Client: My target is a tetratricopeptide repeat protein from the TACK group of archaea, possibly a single domain, and my starting design is a 69-residue minibinder.

Target: MSLPEIVSLINRGEYGTAINIMEKIVKDKSKPVKERLDYCVWIAECYKKMNDLKSGGDWYLEAVKIVLSQDIDLRLKAKQALPYCEKALENYREGGDALDVMEAVKLKQRLQELSK

Starting design: ELTEEELERAREIARELAEESGDSESSFEDFDFDFDDSGFEFFQFALRAEQRGVPPSVIQKVRNRIIRR

Folding the sequences together gives this model.
Amino acid sequence: MSLPEIVSLINRGEYGTAINIMEKIVKDKSKPVKERLDYCVWIAECYKKMNDLKSGGDWYLEAVKIVLSQDIDLRLKAKQALPYCEKALENYREGGDALDVMEAVKLKQRLQELSK
Amino acid sequence: ELTEEELERAREIARELAEESGDSESSFEDFDFDFDDSGFEFFQFALRAEQRGVPPSVIQKVRNRIIRR
């Protein structure tokens, strides 16, 4: 379950297998936060390749949740979360429903206010 | 560690991806894999490198170098 194996799976179109492996890494709280966040992005991008933009958006929101779960200054983590929230919104606008878009916009606005 | 040939191959792939996204050519003169914080750029690099036949060990070495910085 190494990085090159995940890369090979994705390039072969075996997205479900790659996602399952990466999800285990994201859920492993002994892993560095940066690594868990990177794999959230990779999972979301796999779903995009599968044309499942709702799931892609959901995984970018999972990245937001991981950022906000850190025990650090609120303004700093809101600022860190904004790029992930923007990617979630982008995915939802392309392939989610109106509720997904509305909730992502509201979250983005709140994160922008907190990041000041 | 990465050999000079491995580094040059990886730099060419990274430069190609940067040009496709509209980044400046000047960014690759002292290029040291300055990928974004979200992991997205390394994701694109890793996929392209594997497609181009870059050995798995080289892809892993590039990741390790990024993390150490």

How does it sit?

Consultant: Every structure and outcome here is computed from a model's assessment of the interface, not measured. The binder's second helix lays Phe40, Phe42 and Phe43 across the target's Leu3, Trp42, Glu45 and Lys49, while binder Leu47, Glu50 and Gln51 gather around target Asn11. Its third helix covers target Leu3 and Pro4 and reaches target Asp38.

Client: Take binder Asp37 to Lys with Glu50 to Tyr. Loop residue Asp37 has a backbone hydrogen bond to target Lys34; Glu50 touches target Val7 and Ser8 and hydrogen-bonds to Asn11.

Consultant: Predicted affinity is much lower, and the model cannot place the binder reliably. Lysine may repel Lys34, or tyrosine may crowd Asn11.

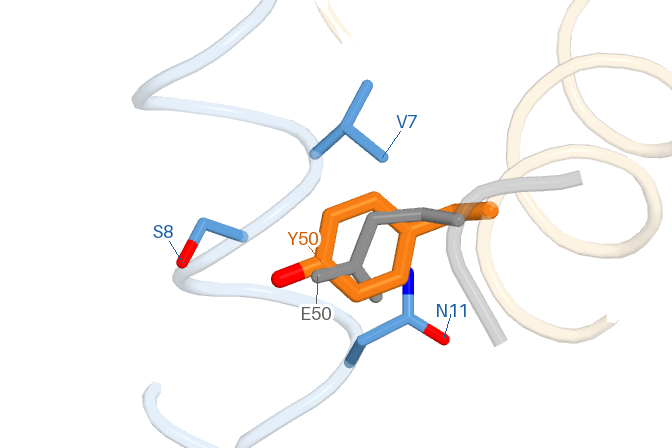
Binder Glu50 to Tyr beside target Val7, Ser8 and Asn11, with the old side chain gray, the new orange and target residues blue. Dashes in these pictures mark polar contacts in a single prediction; the discussion ignores those that don't recur across predictions.

Client: What about Leu47 to Val with Arg63 to Met? Leu47 lies against target Val7, Ile10 and Asn11, hydrogen-bonding to Asn11 through the backbone. Arg63 touches target Leu3 and forms a salt bridge with Asp38.

Consultant: This candidate underperforms badly in silico, with no dependable pose. Valine has less reach and methionine cannot form the salt bridge, so either could be responsible.

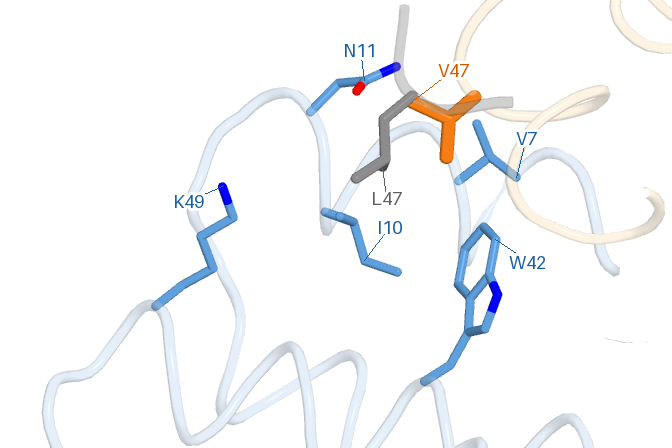
Binder Leu47 to Val near target Val7, Ile10 and Asn11.

Client: And Leu47 to Glu, along with Gln60 to Phe, where the third helix touches target Leu3?

Consultant: It is far less likely to bind, by the model, and its placement is uncertain. A charge against hydrophobic Val7 and Ile10 is probably costly, though the bulky phenylalanine may contribute.

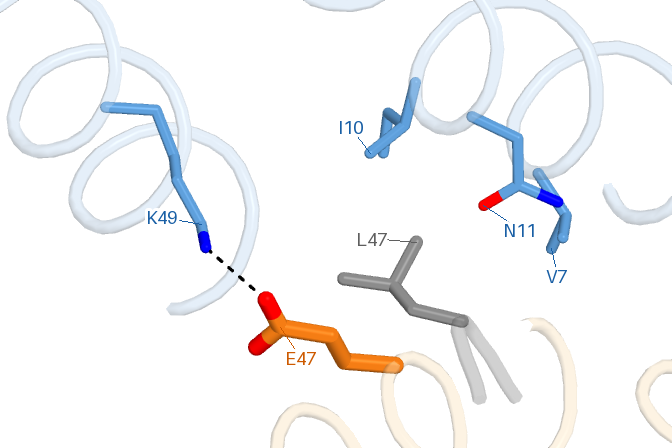
Binder Leu47 to Glu near target Val7, Ile10 and Asn11.

Client: Suppose Glu50, beside target Asn11, goes to Asp, and Ile59, which grazes target Leu3, goes to Val.

Consultant: The pair is inferior by the score. Asp50 keeps Val7 and the Asn11 hydrogen bond but loses Ser8, and Val59 still grazes Leu3. Binder Ser38 gains target Tyr84, while Gln60 and Arg63 leave Leu3. The shorter side chains may loosen the fit.

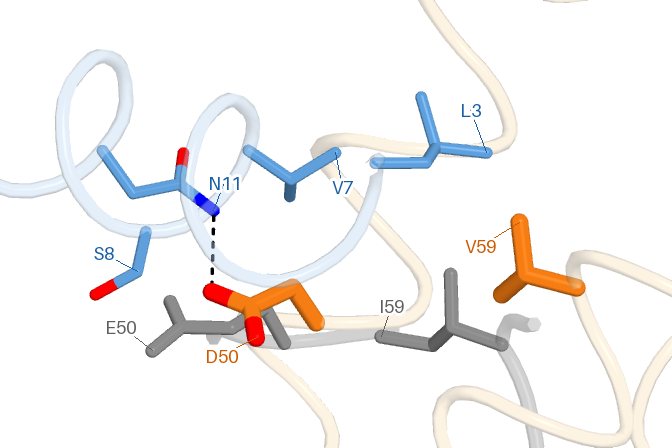
Binder Glu50 to Asp and Ile59 to Val, with target Leu3, Val7, Ser8 and Asn11.

Client: How about Ser38 to Leu with Leu47 to Lys? Loop residue Ser38 brushes target Lys34, Asp38, Val41 and Tyr84, and Leu47 covers Val7 and Ile10.

Consultant: Predicted affinity is far lower, with no trustworthy arrangement. A charge of either sign at 47 may suit that hydrophobic patch poorly, but each comes with another mutation.

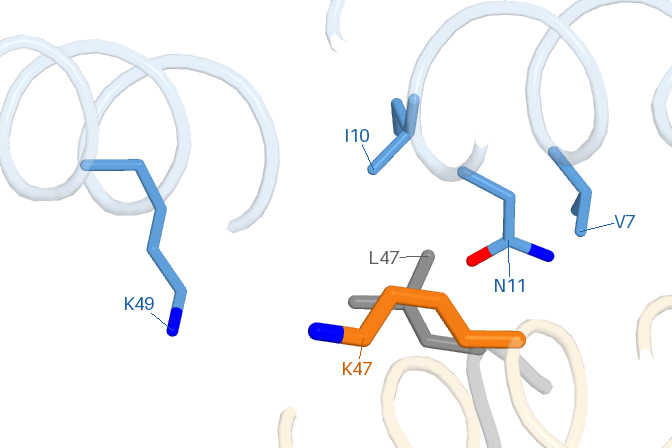
Binder Leu47 to Lys near target Val7, Ile10 and Asn11.

Client: Phe35, in the binder's loop, has no lasting target contact. What does Phe35 to Glu do?

Consultant: It outperforms the start in silico and becomes the running best. Glu35 makes no lasting contact either, so contacts don't explain the gain. Perhaps an exposed loop position prefers a polar residue.

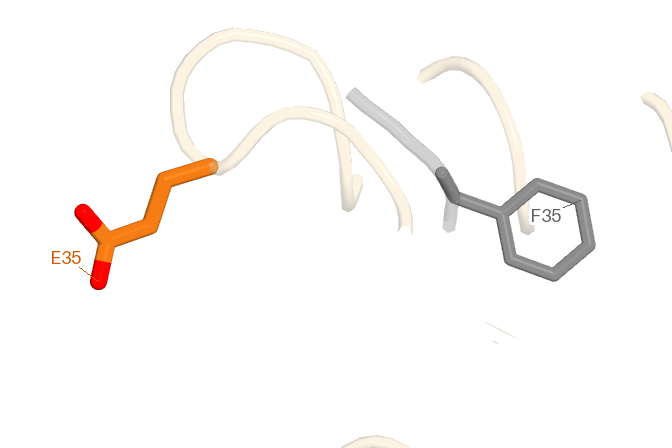
Binder Phe35 to Glu, with the old binder laid onto the new pose and no target residue close enough to draw.

Client: On that background, consider Arg63 to Tyr with Ile67 to Arg, both in the third helix. Arg63 touches target Leu3 and pairs with Asp38; Ile67 has no consistent partner.

Consultant: Predicted affinity is higher, so both mutations join Glu35 in the running best. Tyr63 rests against Leu3 and Asp38 and hydrogen-bonds to Asp38. Arg67 takes over the salt bridge, though it also lies against the like-charged target Lys34. Binder Gln60 gains target Pro4, while Leu47 loses Val7. Engaging Asp38 from both positions plausibly helps, but neither mutation can take sole credit.

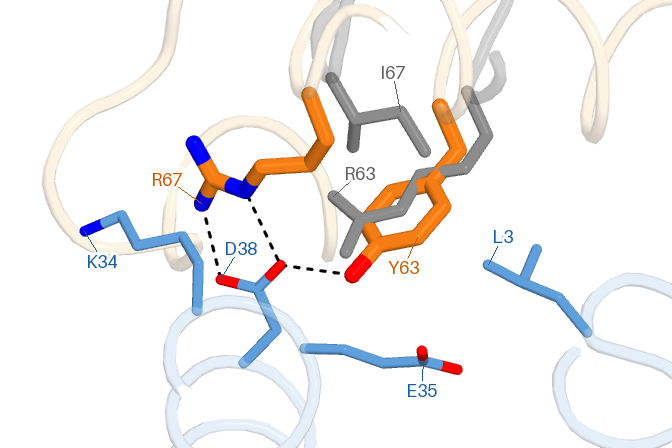
Binder Arg63 to Tyr and Ile67 to Arg, with target Leu3, Lys34, Glu35 and Asp38.

Client: What of Phe33 to Ala, another loop residue without a steady target contact?

Consultant: That is less likely to bind, by the model, than the running best. Ala33 also lacks a partner, and binder Phe40 gains target Val41, which doesn't account for the drop. The ring might support the loop's shape.

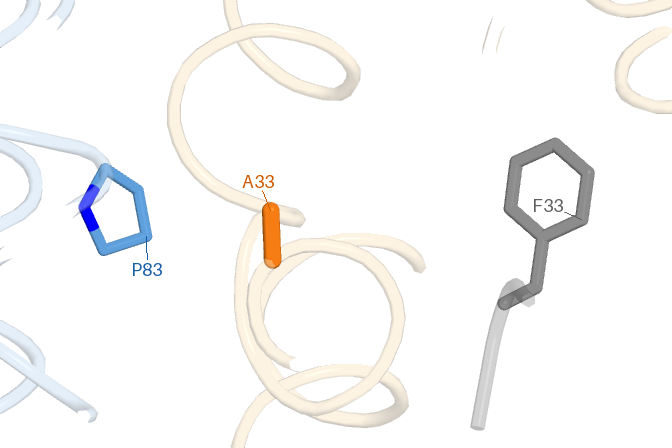
Binder Phe33 to Ala near target Pro83, with the old binder laid onto the new pose.

Client: And Gly39 to Ala? That loop glycine skims target Asp38, Val41 and Trp42.

Consultant: Predicted affinity is essentially unchanged, so Gly39 stays. Alanine nestles against Asp38 and Val41 with a backbone hydrogen bond to Trp42, and binder Asp36 reaches target Pro83. Added contacts need not bring an advantage.

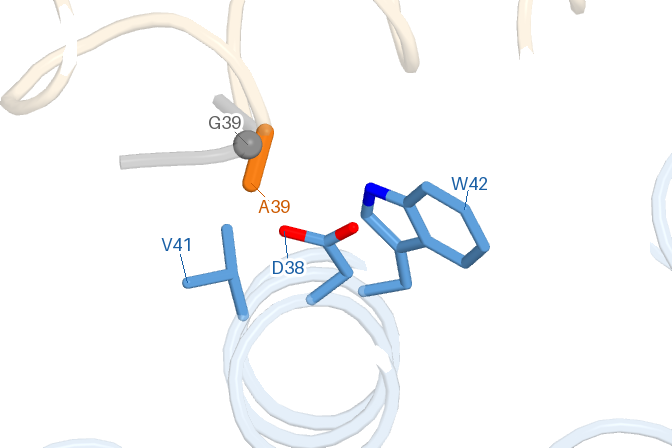
Binder Gly39 to Ala beside target Asp38, Val41 and Trp42.

Client: Consider Pro56 to Ile with Tyr63 to Leu. Pro56 sits on target Pro4, and Tyr63 bridges Leu3 and Asp38.

Consultant: By the score, this is greatly inferior. Ile56 keeps Pro4, but Leu63 only brushes Asp38, and both it and binder Phe42 lose Leu3. The missing ring and hydroxyl are likely culprits, although proline may matter to the helix's start.

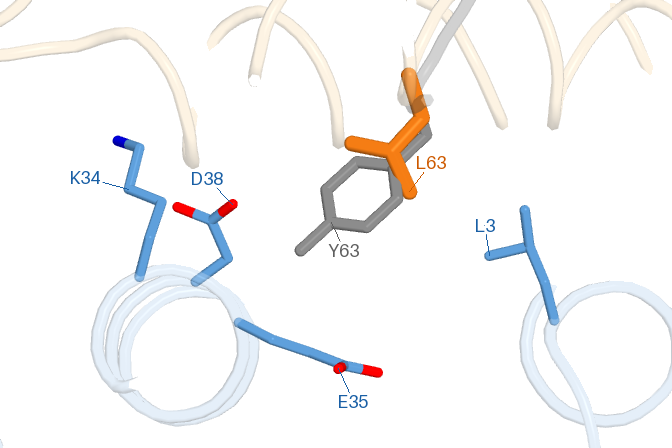
Binder Tyr63 to Leu, with target Leu3, Lys34, Glu35 and Asp38.

Client: What if the only mutation is Tyr63 to Asp, at that same Leu3 and Asp38 contact?

Consultant: Predicted affinity is much lower. Asp63 still touches Leu3 but loses Asp38, which its negative charge probably repels. Binder Phe43 also loses target Ile10, and Ala46 loses Val7.

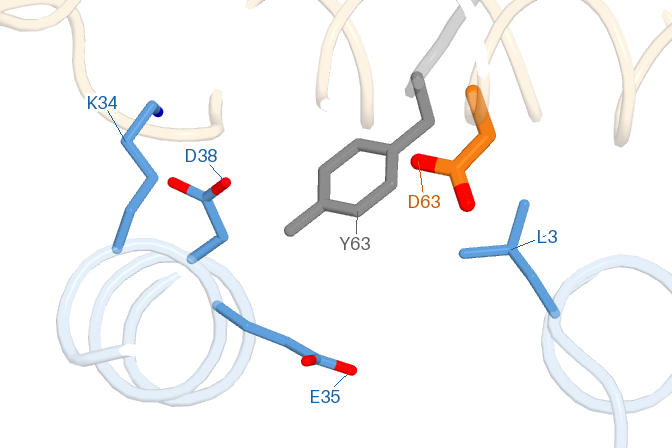
Binder Tyr63 to Asp, with target Leu3, Lys34, Glu35 and Asp38.

Client: In the second helix, take Phe43 to Asn with Gln44 to Met. Phe43 lies among target Ile10, Trp42, Glu45 and Lys49; Gln44 just reaches Glu45.

Consultant: The candidate underperforms heavily in silico, and the model finds no convincing placement. Small, polar asparagine probably cannot fill the ring's space, though Met44 isn't tested separately.

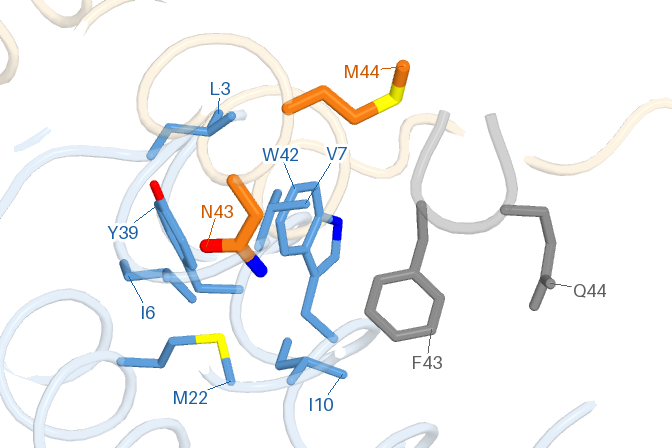
Binder Phe43 to Asn and Gln44 to Met, laid onto the earlier design's pose, near target residues including Val7, Ile10 and Trp42.

Client: How does Arg67 to Phe fare? The arginine pairs with target Asp38 but sits against positive Lys34.

Consultant: It is much less likely to bind, by the model. Phe67 keeps the Lys34 contact and removes the like charge, but gives up the salt bridge. With tyrosine at 63, that bridge seems worth more than any repulsion costs.

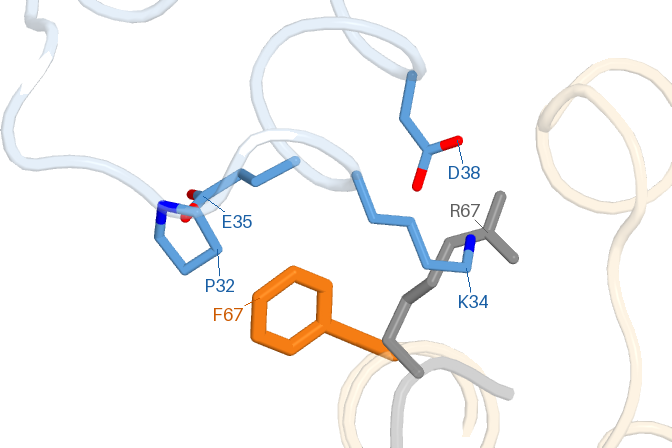
Binder Arg67 to Phe, with target Pro32, Lys34, Glu35 and Asp38.

Client: And Arg48 to Tyr with Glu50 to Leu? Arg48 has no regular target contact; Glu50 meets Val7, Ser8 and Asn11.

Consultant: Predicted affinity is far lower. Tyr48 finds no partner. Leu50 touches Val7 and Asn11 without the hydrogen bond, and binder Leu47 and Gln51 lose their bonds to Asn11 too. That suggests Glu50 helps hold a polar network together.

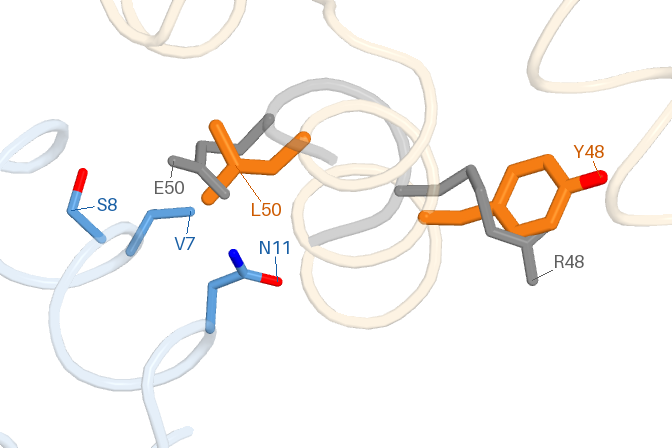
Binder Glu50 to Leu and Arg48 to Tyr, with target Val7, Ser8 and Asn11.

Client: What about Tyr63 to Asn, replacing the ring that touches target Leu3 and hydrogen-bonds to Asp38?

Consultant: It is inferior by the score, though less severely than aspartate. Asn63 retains Leu3 but loses Asp38, and the second helix sheds contacts with Val7, Ser8 and Ile10. Asparagine probably avoids aspartate's repulsion yet lacks tyrosine's reach.

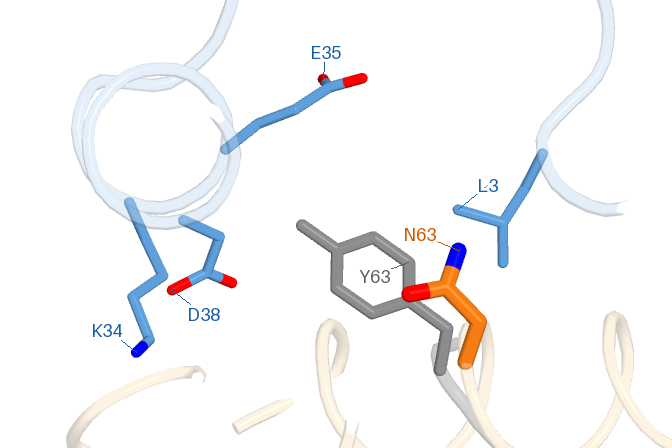
Binder Tyr63 to Asn, with target Leu3, Lys34, Glu35 and Asp38.

Client: Suppose Gly39 to Ala, by target Val41, comes with Phe40 to Glu. Phe40 leans on target Glu45 and Lys87.

Consultant: The pair is about level with the running best in silico and isn't kept. Ala39 repeats its contacts with Asp38, Val41 and Trp42. Glu40 forms a salt bridge with Lys87 but sits against negative Glu45, and those effects may cancel.

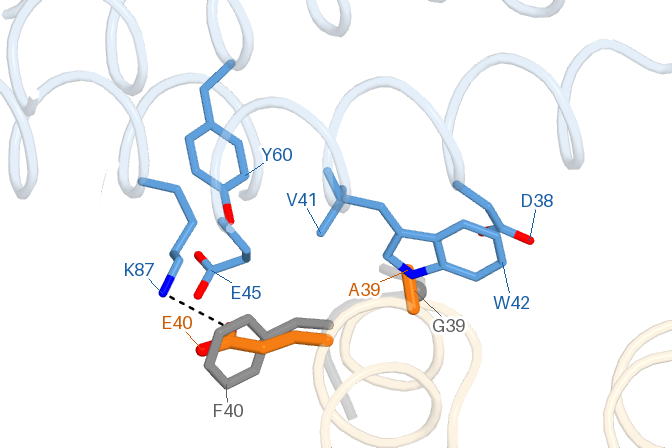
Binder Phe40 to Glu and Gly39 to Ala, with target Asp38, Val41, Trp42, Glu45 and Lys87.

Client: And Phe43 to Met with Tyr63 to Val? Phe43 spans target Ile10, Trp42, Glu45 and Lys49, while Tyr63 holds Leu3 and Asp38.

Consultant: This is far less likely to bind, by the model. The binder shifts, Met43 loses Lys49, Val63 loses Asp38, and binder Phe42 leaves Leu3. Removing either ring could unsettle the fit.

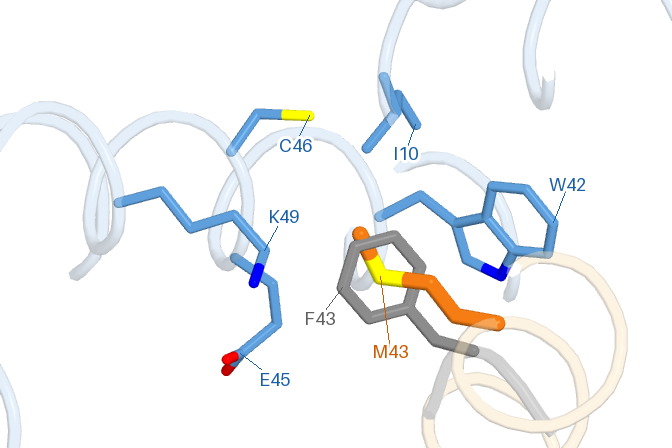
Binder Phe43 to Met among target Ile10, Trp42, Glu45, Cys46 and Lys49.

Client: Which design is best overall?

Consultant: The one carrying Phe35 to Glu, Arg63 to Tyr and Ile67 to Arg. Its interface is confidently modelled, and its predicted affinity is higher than the start's.

Final design: ELTEEELERAREIARELAEESGDSESSFEDFDFDEDDSGFEFFQFALRAEQRGVPPSVIQKVYNRIRRR

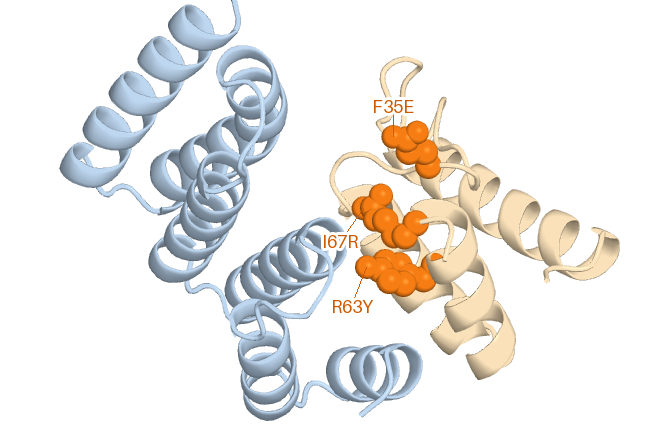
The whole final complex, target pale blue and binder pale orange, with side chains that differ from the start as orange spheres.

Client: What does this target want from a binder?

Consultant: The predictions favor long side chains engaging target Asp38: Tyr63 for a hydrogen bond and contact with Leu3, and Arg67 for a salt bridge. They favor Phe42 and Phe43 around target Trp42, hydrophobic Leu47 against Ile10, and polar Glu50 and Gln51 at Asn11. Support for positions 43, 47 and 50 comes from paired mutations, and for 42 and 51 from contacts alone.

In the loop, they prefer Glu35 and Phe33, for reasons the contacts leave open, while Ala39 and Glu40 appear tolerated. They argue against short or acidic residues at 63 and against trading away Arg67's charge, and more tentatively against charging position 47, removing Phe43's ring or making position 50 hydrophobic.